Client: A tyrosine near the end of a helix marks the site on my target, an AlpA family transcriptional regulator from Azonexus. The target's sequence is: MVNKEKVLAEEEKLVARQRAEARRAIVHQLLEQFSRLPNEAHVRLPVVMALYACSAATVWRNVKTGAVPVPRKFGSRVTAWNVGELRASLAA

The binder is a nanobody, starting as: QVQLQESGGGLVQAGGSLRLSCVASGRTSSLFRMVWFRQAPGKERKFVAAIIGRILQYAESVKGRFTISRDNAKNTVHLQMNSLKPEDTAVYYCHSLDLRTFGSYWGKGTQVTVSS

Structure prediction before any mutation:
Amino acid sequence: MVNKEKVLAEEEKLVARQRAEARRAIVHQLLEQFSRLPNEAHVRLPVVMALYACSAATVWRNVKTGAVPVPRKFGSRVTAWNVGELRASLAA
Amino acid sequence: QVQLQESGGGLVQAGGSLRLSCVASGRTSSLFRMVWFRQAPGKERKFVAAIIGRILQYAESVKGRFTISRDNAKNTVHLQMNSLKPEDTAVYYCHSLDLRTFGSYWGKGTQVTVSS
Repeated sequence: MVNKEKVLAEEEKLVARQRAEARRAIVHQLLEQFSRLPNEAHVRLPVVMALYACSAATVWRNVKTGAVPVPRKFGSRVTAWNVGELRASLAA
Repeated sequence: QVQLQESGGGLVQAGGSLRLSCVASGRTSSLFRMVWFRQAPGKERKFVAAIIGRILQYAESVKGRFTISRDNAKNTVHLQMNSLKPEDTAVYYCHSLDLRTFGSYWGKGTQVTVSS
């Protein structure tokens, strides 16, 4: 009789590995997109998280400390960062 | 064409300290993400610490003991390693990415050995 606990544990390990691979691919894709943008462009929070390799909470904390550039607000609902400002911040 | 060169490794007793340096040379103006990894014998390369812009990140196993810093005038990143433990024994590698080309650069590594 196959031990169901061992089978479930192996399935959980496989799913966890697949999710980690998917997350890395998404980050890689966001960074590739960023590398092609002109300095005048603006990007949303997911790209900023990929650039600084951190969570949304960490991005906002470091906007307050000055370590991440302050975004612009476009109307009441859209917050975005200037690409040129991000590049300057990352090179500093 | 970027070269990364680590230095500062050596043999030290547990509880001791070492300071690693990673010097970047060549076309370094667009490098970002200076990252330290380490690799113990027979194991996979593991993240240690990173400096990305002004944001510092550390693996949980080294928080409070290791400090990453950067000297932009010298294109150098440092890793100050205090309260060293035998499990910190590894080859330490410096890694960086180019912001424009997305090119990946690795140093040759420097050996750190912590005896008990």

Consultant: That is the target's Tyr52, numbering each chain sequentially, without an antibody scheme. All structures and binding effects here are model predictions, and experiments might show something different. Each design is compared with the reference, meaning the best one so far. Edits always name binder residues.

Client: In CDR2, Gln57 hydrogen-bonds to the backbone of target Tyr52 and Ala53, and rests against Ala53. Could Gln57→Asn cost the binder some of its grip?

Consultant: Yes, the predicted grip loosens. The design has no reliable pose, so its contacts are unknown. Asparagine keeps the amide but is one carbon shorter, and may not reach that backbone.

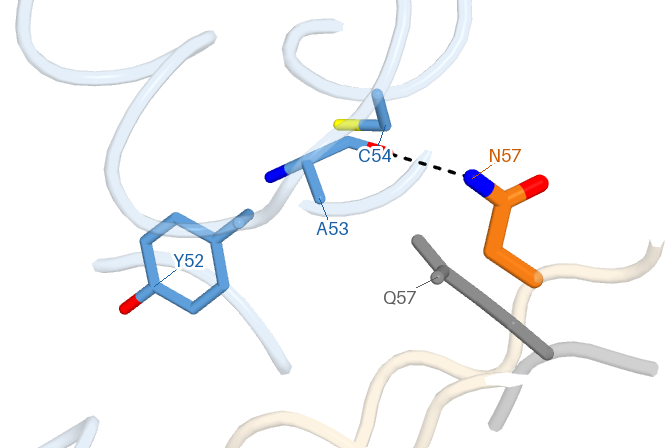
Gln57→Asn near target Tyr52, Ala53 and Cys54, with the old side chain gray, the new one orange and target residues blue. Only one of the repeated predictions is pictured each time, with dashes for its possible hydrogen bonds; only those that persist from model to model count as bonds in the text.

Client: Gly53, also in CDR2, only grazes target Ser89, Leu90 and Ala92. Does Gly53→Tyr bring about stronger binding than the reference's?

Consultant: No, predicted binding weakens sharply, and the binder cannot be placed with confidence. A light contact need not mean spare room. The ring may crowd the target, or the loop may need a backbone shape that favors glycine.

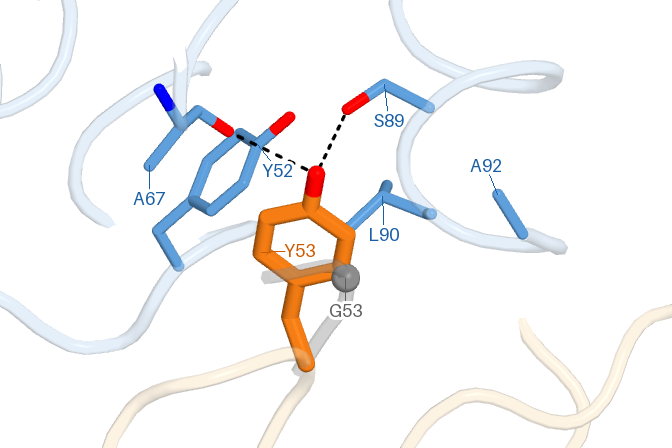
Gly53→Tyr beside target Tyr52, Ser89, Leu90 and Ala92.

Client: Leu99 in CDR3 lies against target Phe34. Pairing it with that same glycine, what's the verdict on Gly53→Leu + Leu99→Phe?

Consultant: Unfavorable, with much weaker binding predicted and no trustworthy pose. Both edits add bulk, so either could disturb the fit, and this design cannot separate them.

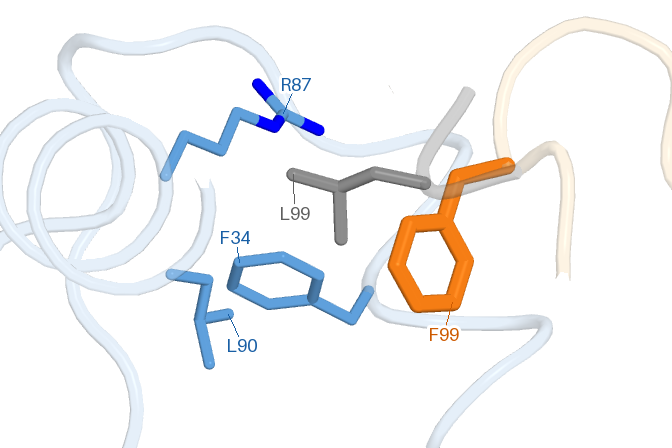
Leu99→Phe, overlaid on the earlier pose, near target Phe34, Arg87 and Leu90.

Client: If the binder carried only Gly53→Leu, at that light contact with target Ser89, Leu90 and Ala92, would its binding get stronger?

Consultant: No, it is expected to weaken greatly instead, again without a settled pose. This edit is enough for a large loss, so the previous design says little about phenylalanine at 99. Ring and branched chain both fare badly at 53, suggesting a need for glycine's smallness or flexibility.

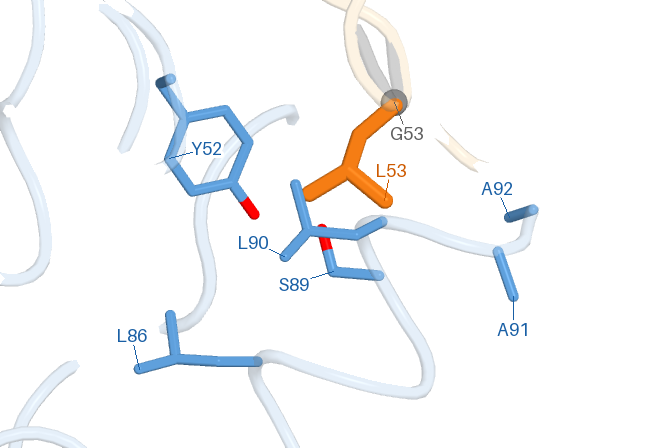
Gly53→Leu, overlaid on the earlier pose, near target Ser89, Leu90 and Ala92.

Client: Ile55 in CDR2 sits against target Tyr52 and Asn62, and Leu99 against target Phe34. Tell me whether Ile55→His + Leu99→Ser leaves binding better or worse than the reference's.

Consultant: Far worse, by prediction, and no dependable arrangement emerges. Two oily side chains become more polar where each meets an aromatic ring. Lost hydrophobic packing is a plausible cause, though either edit could be responsible.

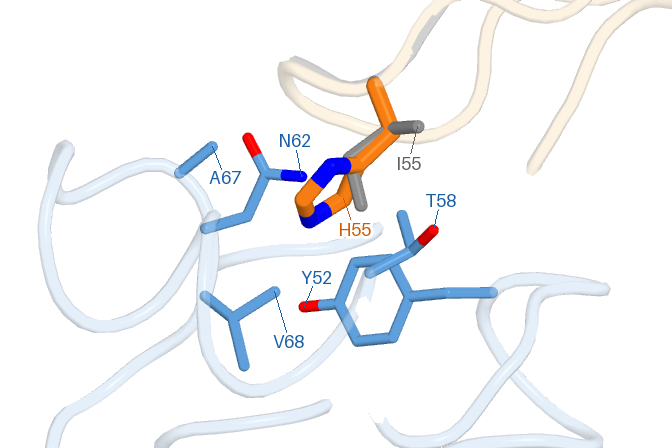
Ile55→His, overlaid on the earlier pose, near target Tyr52, Thr58 and Asn62.

Client: Phe102 in CDR3 leans on target His28, Leu31 and Glu32. Could Phe102→Val cost the binder some grip?

Consultant: No, the modelled grip tightens, and this design becomes the reference. Valine meets the same three residues, so the contacts alone don't explain the gain. Perhaps a compact hydrophobic group settles against this helix more easily than a large ring.

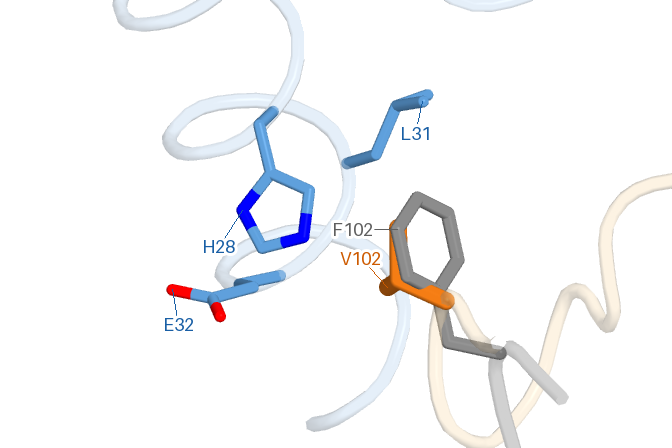
Phe102→Val against target His28, Leu31 and Glu32.

Client: Ile52 in CDR2 presses on the target's Tyr52, while Leu99 meets target Phe34. Does Ile52→Asp + Leu99→His bring about stronger binding than the reference, now carrying Val102?

Consultant: No, computed binding weakens greatly, and the pose is uncertain. Burying aspartate's charge against a ring would be costly, and histidine is more polar than leucine. Either change might account for the loss.

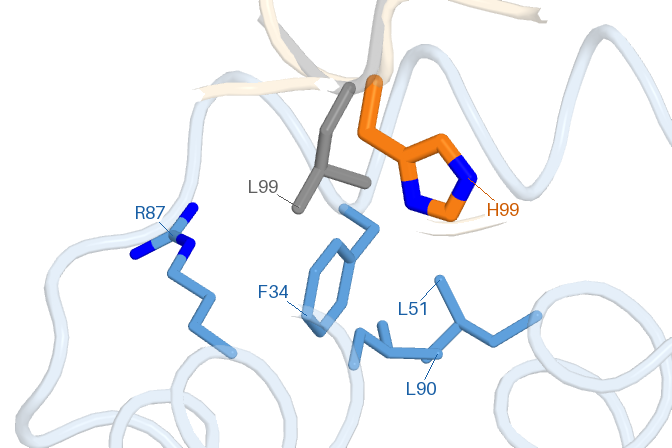
Leu99→His, overlaid on the earlier pose, near target Phe34, Leu51 and Leu90.

Client: Staying with that contact on target Tyr52, what's the verdict on Ile52→Val alone?

Consultant: Neutral. Predicted binding is about unchanged. Valine still touches the tyrosine, although Val102 loses its contact with target His28. A slightly shorter branched hydrophobe seems able to do the same job, but it brings no gain, so the reference keeps Ile52.

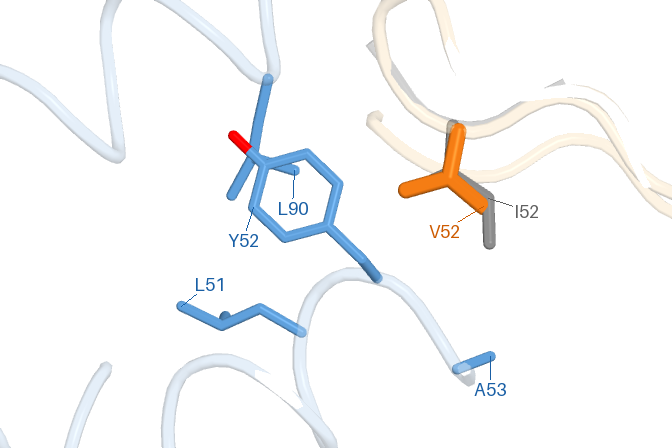
Ile52→Val near target Leu51, Tyr52 and Ala53.

Client: Besides Ile52 on target Tyr52, there is Leu97 in CDR3, which just brushes target Leu31. If the binder carried Ile52→Gly + Leu97→Ile, would its binding get stronger?

Consultant: No, the prediction is that it would weaken severely, with no clear pose. Glycine removes the side chain that valine largely preserves, which could leave the tyrosine uncovered. Isoleucine's branching near the backbone might also unsettle CDR3.

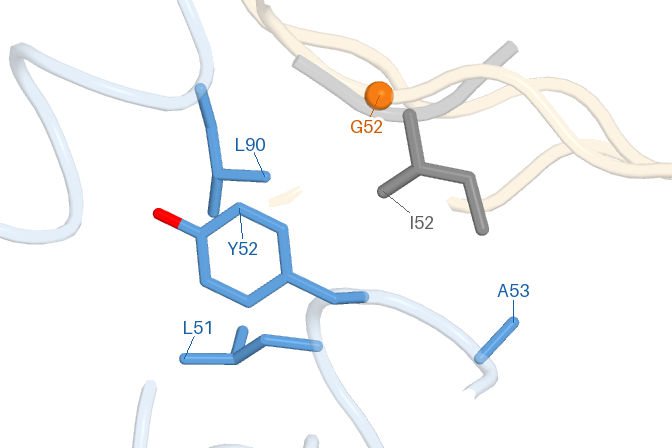
Ile52→Gly near target Leu51, Tyr52 and Ala53.

Client: Arg33 in CDR1 hydrogen-bonds to the backbone of target Ala50 and Leu51, and Leu99 still lies on target Phe34. Tell me whether Arg33→Ser + Leu99→Ile leaves binding better or worse.

Consultant: Much worse in the prediction, and the binder's placement is unresolved. Arginine is well suited to donating hydrogen bonds to carbonyls near a helix end, and serine is probably too short to replace it. The reshaped side chain at 99 may contribute too.

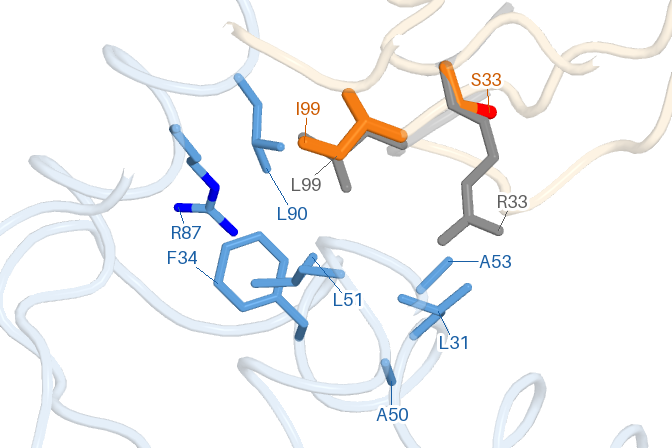
Arg33→Ser + Leu99→Ile near target Phe34, Ala50, Leu51 and Leu90.

Client: Take both CDR3 leucines, Leu97 skimming target Leu31 and Leu99 resting on target Phe34. Could Leu97→Phe + Leu99→Pro cost the binder some grip?

Consultant: Yes, the computed grip loosens a great deal, with no convincing pose. Proline restricts the backbone and removes its hydrogen-bond donor, so it may distort the loop. The larger ring at 97 could also be hard to accommodate.

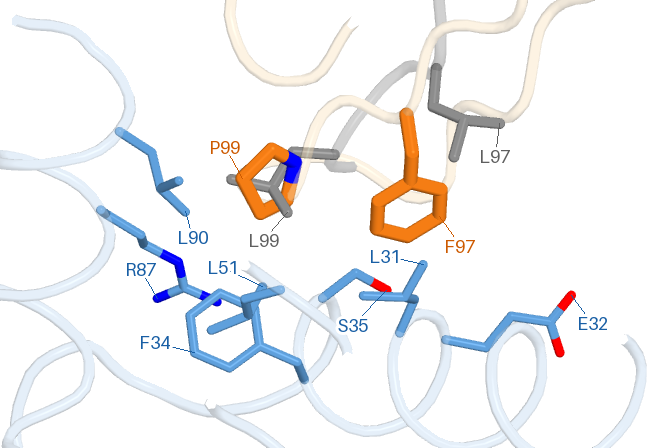
Leu97→Phe + Leu99→Pro near target Leu31, Phe34 and Leu90.

Client: Starting from those same contacts with target Leu31 and Phe34, does Leu97→Tyr + Leu99→Pro bring about stronger binding than the reference's?

Consultant: No, predicted binding weakens markedly, though here there is a pose to read. Tyr97 makes a fuller contact with target Leu31, while Pro99 only grazes target Leu31, Ser35, Leu51 and Leu90. Firmer packing at 97 seemingly fails to offset looser packing at 99. Both designs combine proline with a ring, however, so neither isolates the cause.

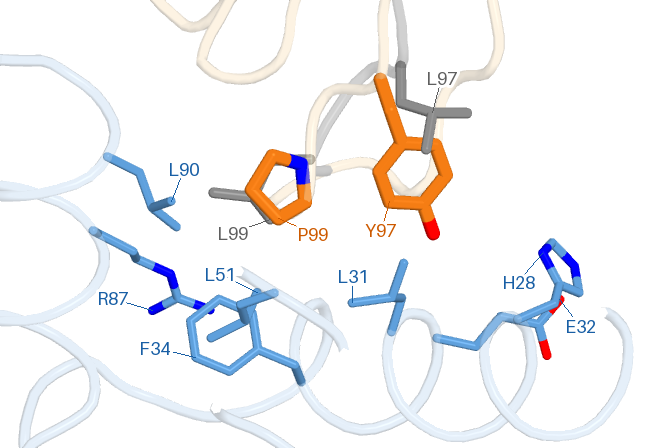
Leu97→Tyr + Leu99→Pro near target Leu31, Phe34, Leu51 and Leu90.

Client: In the reference, Phe32 in CDR1 covers target Leu51 and Leu90, and Ile55 touches target Tyr52 and Asn62. What's the verdict on Phe32→Thr + Ile55→Met?

Consultant: Favorable: predicted binding improves, and this becomes the reference. Thr32 makes no lasting contact, while Met55 keeps both partners and adds target Cys54. The binder's Leu99 trades target Phe34 for Leu51 and Leu90, and its Leu31 gains contact with target Arg87. Gln57 loses its hydrogen bond to target Ala53.

Removing the ring may let Leu99 settle onto the leucine patch, while flexible methionine may reach further around the tyrosine. Neither edit can be credited alone.

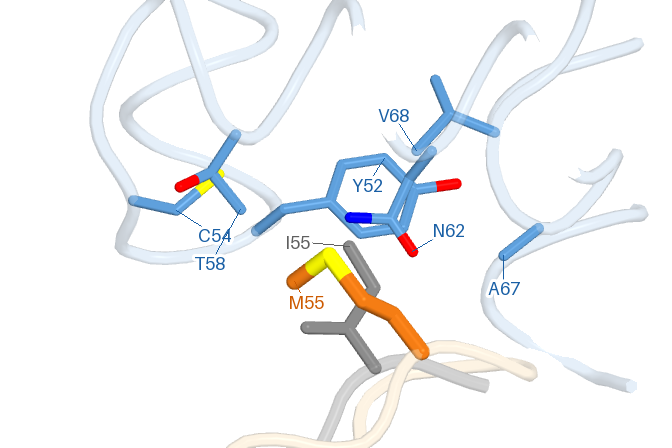
Ile55→Met among target Tyr52, Cys54 and Asn62.

Client: Now Arg54 in CDR2 lies along target Ala67 and Ala92, and Met55 meets target Tyr52, Cys54 and Asn62. If the binder carried Arg54→His + Met55→Ile, would its binding get stronger?

Consultant: No, it is predicted to weaken substantially instead. His54 keeps both alanine contacts, but Ile55 touches only target Tyr52 and Asn62. Leu99 loses target Leu51, and Gln57 regains its bond to target Ala53. This fits a benefit from methionine's reach, although losing arginine's length and charge could matter as much.

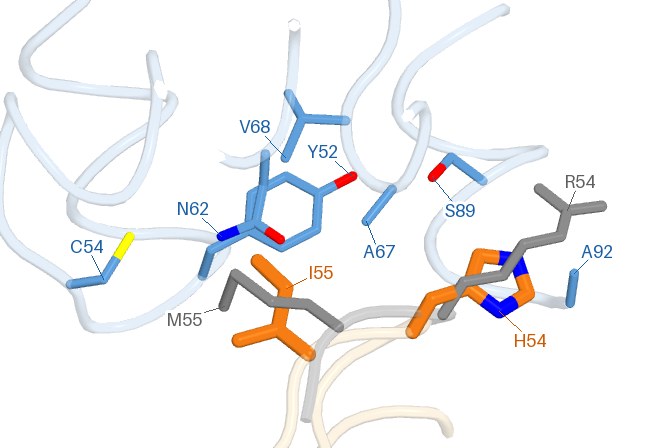
Arg54→His + Met55→Ile near target Tyr52, Cys54, Asn62, Ala67 and Ala92.

Client: In CDR1, Ser30 lightly touches target Leu90 and Ala91, while the binder's Leu31 nestles against target Arg87, Leu90 and Ala91. Tell me whether Ser30→Thr + Leu31→Gly leaves binding better or worse.

Consultant: Worse, as modelled. Thr30 sits more firmly on target Ala91, but Gly31 hardly reaches target Leu90 and Ala91. Framework Arg70 loses its hydrogen bond to the backbone of target Ala92, and Leu99 exchanges target Leu51 for target Leu31. Threonine's extra methyl probably cannot replace a whole leucine's packing on this helix.

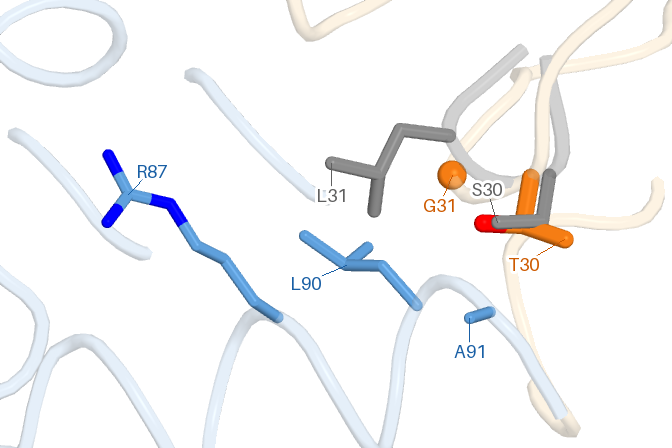
Ser30→Thr + Leu31→Gly beside target Arg87, Leu90 and Ala91.

Client: Arg33 still bonds to the backbone of target Ala50 and Leu51, and Val102 rests on target His28, Leu31 and Glu32. Could Arg33→Gln + Val102→Leu cost the binder some grip?

Consultant: Yes, the predicted grip loosens greatly. Gln33 loses both hydrogen bonds and merely brushes target Leu51, while the binder's Leu31 loses target Arg87. Leu102 keeps all three partners. That points toward the missing arginine, as the serine design does, though neither changes position 33 alone.

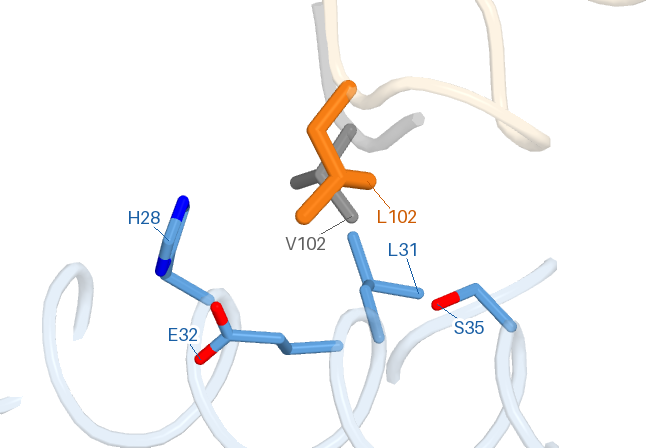
Val102→Leu against target His28, Leu31 and Glu32.

Client: Ile52 remains on target Tyr52, and Gly53 just skims target Ser89 and Leu90. Does Ile52→Phe + Gly53→Gln bring about stronger binding than the reference's?

Consultant: No, computed binding weakens steeply, and no pose is credible. Polar glutamine joins tyrosine and leucine in poorly faring designs, consistent with a need for glycine at 53. That leaves the effect of phenylalanine at 52 unknown.

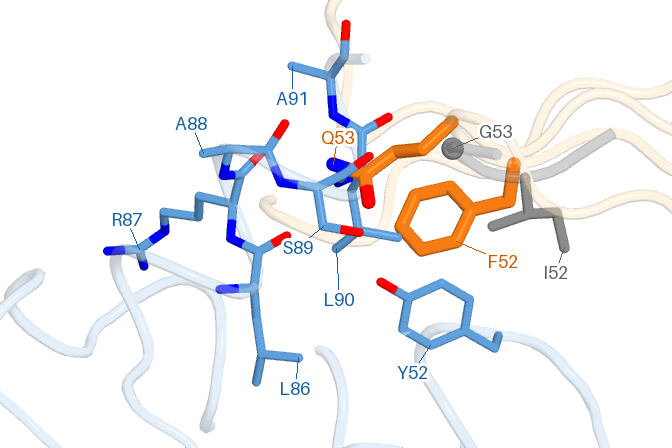
Ile52→Phe + Gly53→Gln, overlaid on the earlier pose, near target Tyr52, Ser89 and Leu90.

Client: Which design comes out best overall?

Consultant: The one carrying Phe32→Thr + Ile55→Met + Phe102→Val. It is predicted to bind far better than the starting nanobody, with moderate confidence in the modelled interface. Its sequence is: QVQLQESGGGLVQAGGSLRLSCVASGRTSSLTRMVWFRQAPGKERKFVAAIIGRMLQYAESVKGRFTISRDNAKNTVHLQMNSLKPEDTAVYYCHSLDLRTVGSYWGKGTQVTVSS

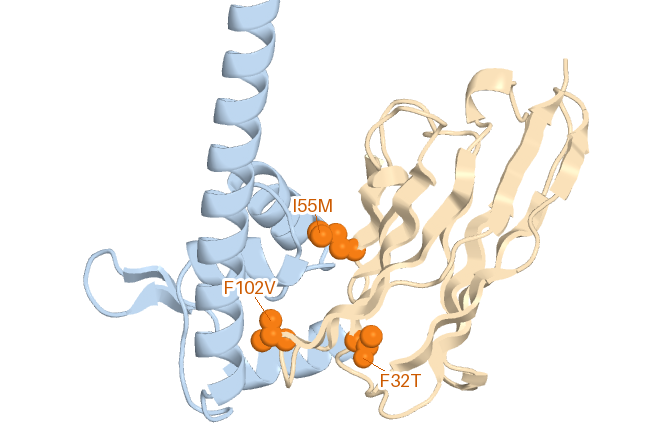
The whole final complex, target pale blue and binder pale orange, with side chains that differ from the start as orange spheres.

Client: So what does this target want from a binder?

Consultant: The predictions favor well-fitted hydrophobic side chains, supported by hydrogen bonds to the target's backbone. Around target Tyr52, that means isoleucine or valine at binder position 52, and methionine at 55, which also reaches target Cys54 and Asn62. Target His28, Leu31 and Glu32 suit valine at 102 better than phenylalanine.

The binder's Leu99 covers target Leu51 and Leu90, with small Thr32 apparently leaving it room. The binder's Leu31 lies on target Arg87, Leu90 and Ala91, and Arg54 on target Ala67 and Ala92. For hydrogen bonds, the predictions favor keeping Arg33 at target Ala50 and Leu51, and framework Arg70 and Asn72 both bond to target Ala92.

The clearest things to avoid are bulk at Gly53 and shortening Gln57 to asparagine. Replacing Arg33 or Leu99, stripping the side chain from 31 or 52, or putting a charge at 52 also looks unfavorable, but that evidence comes only from paired edits.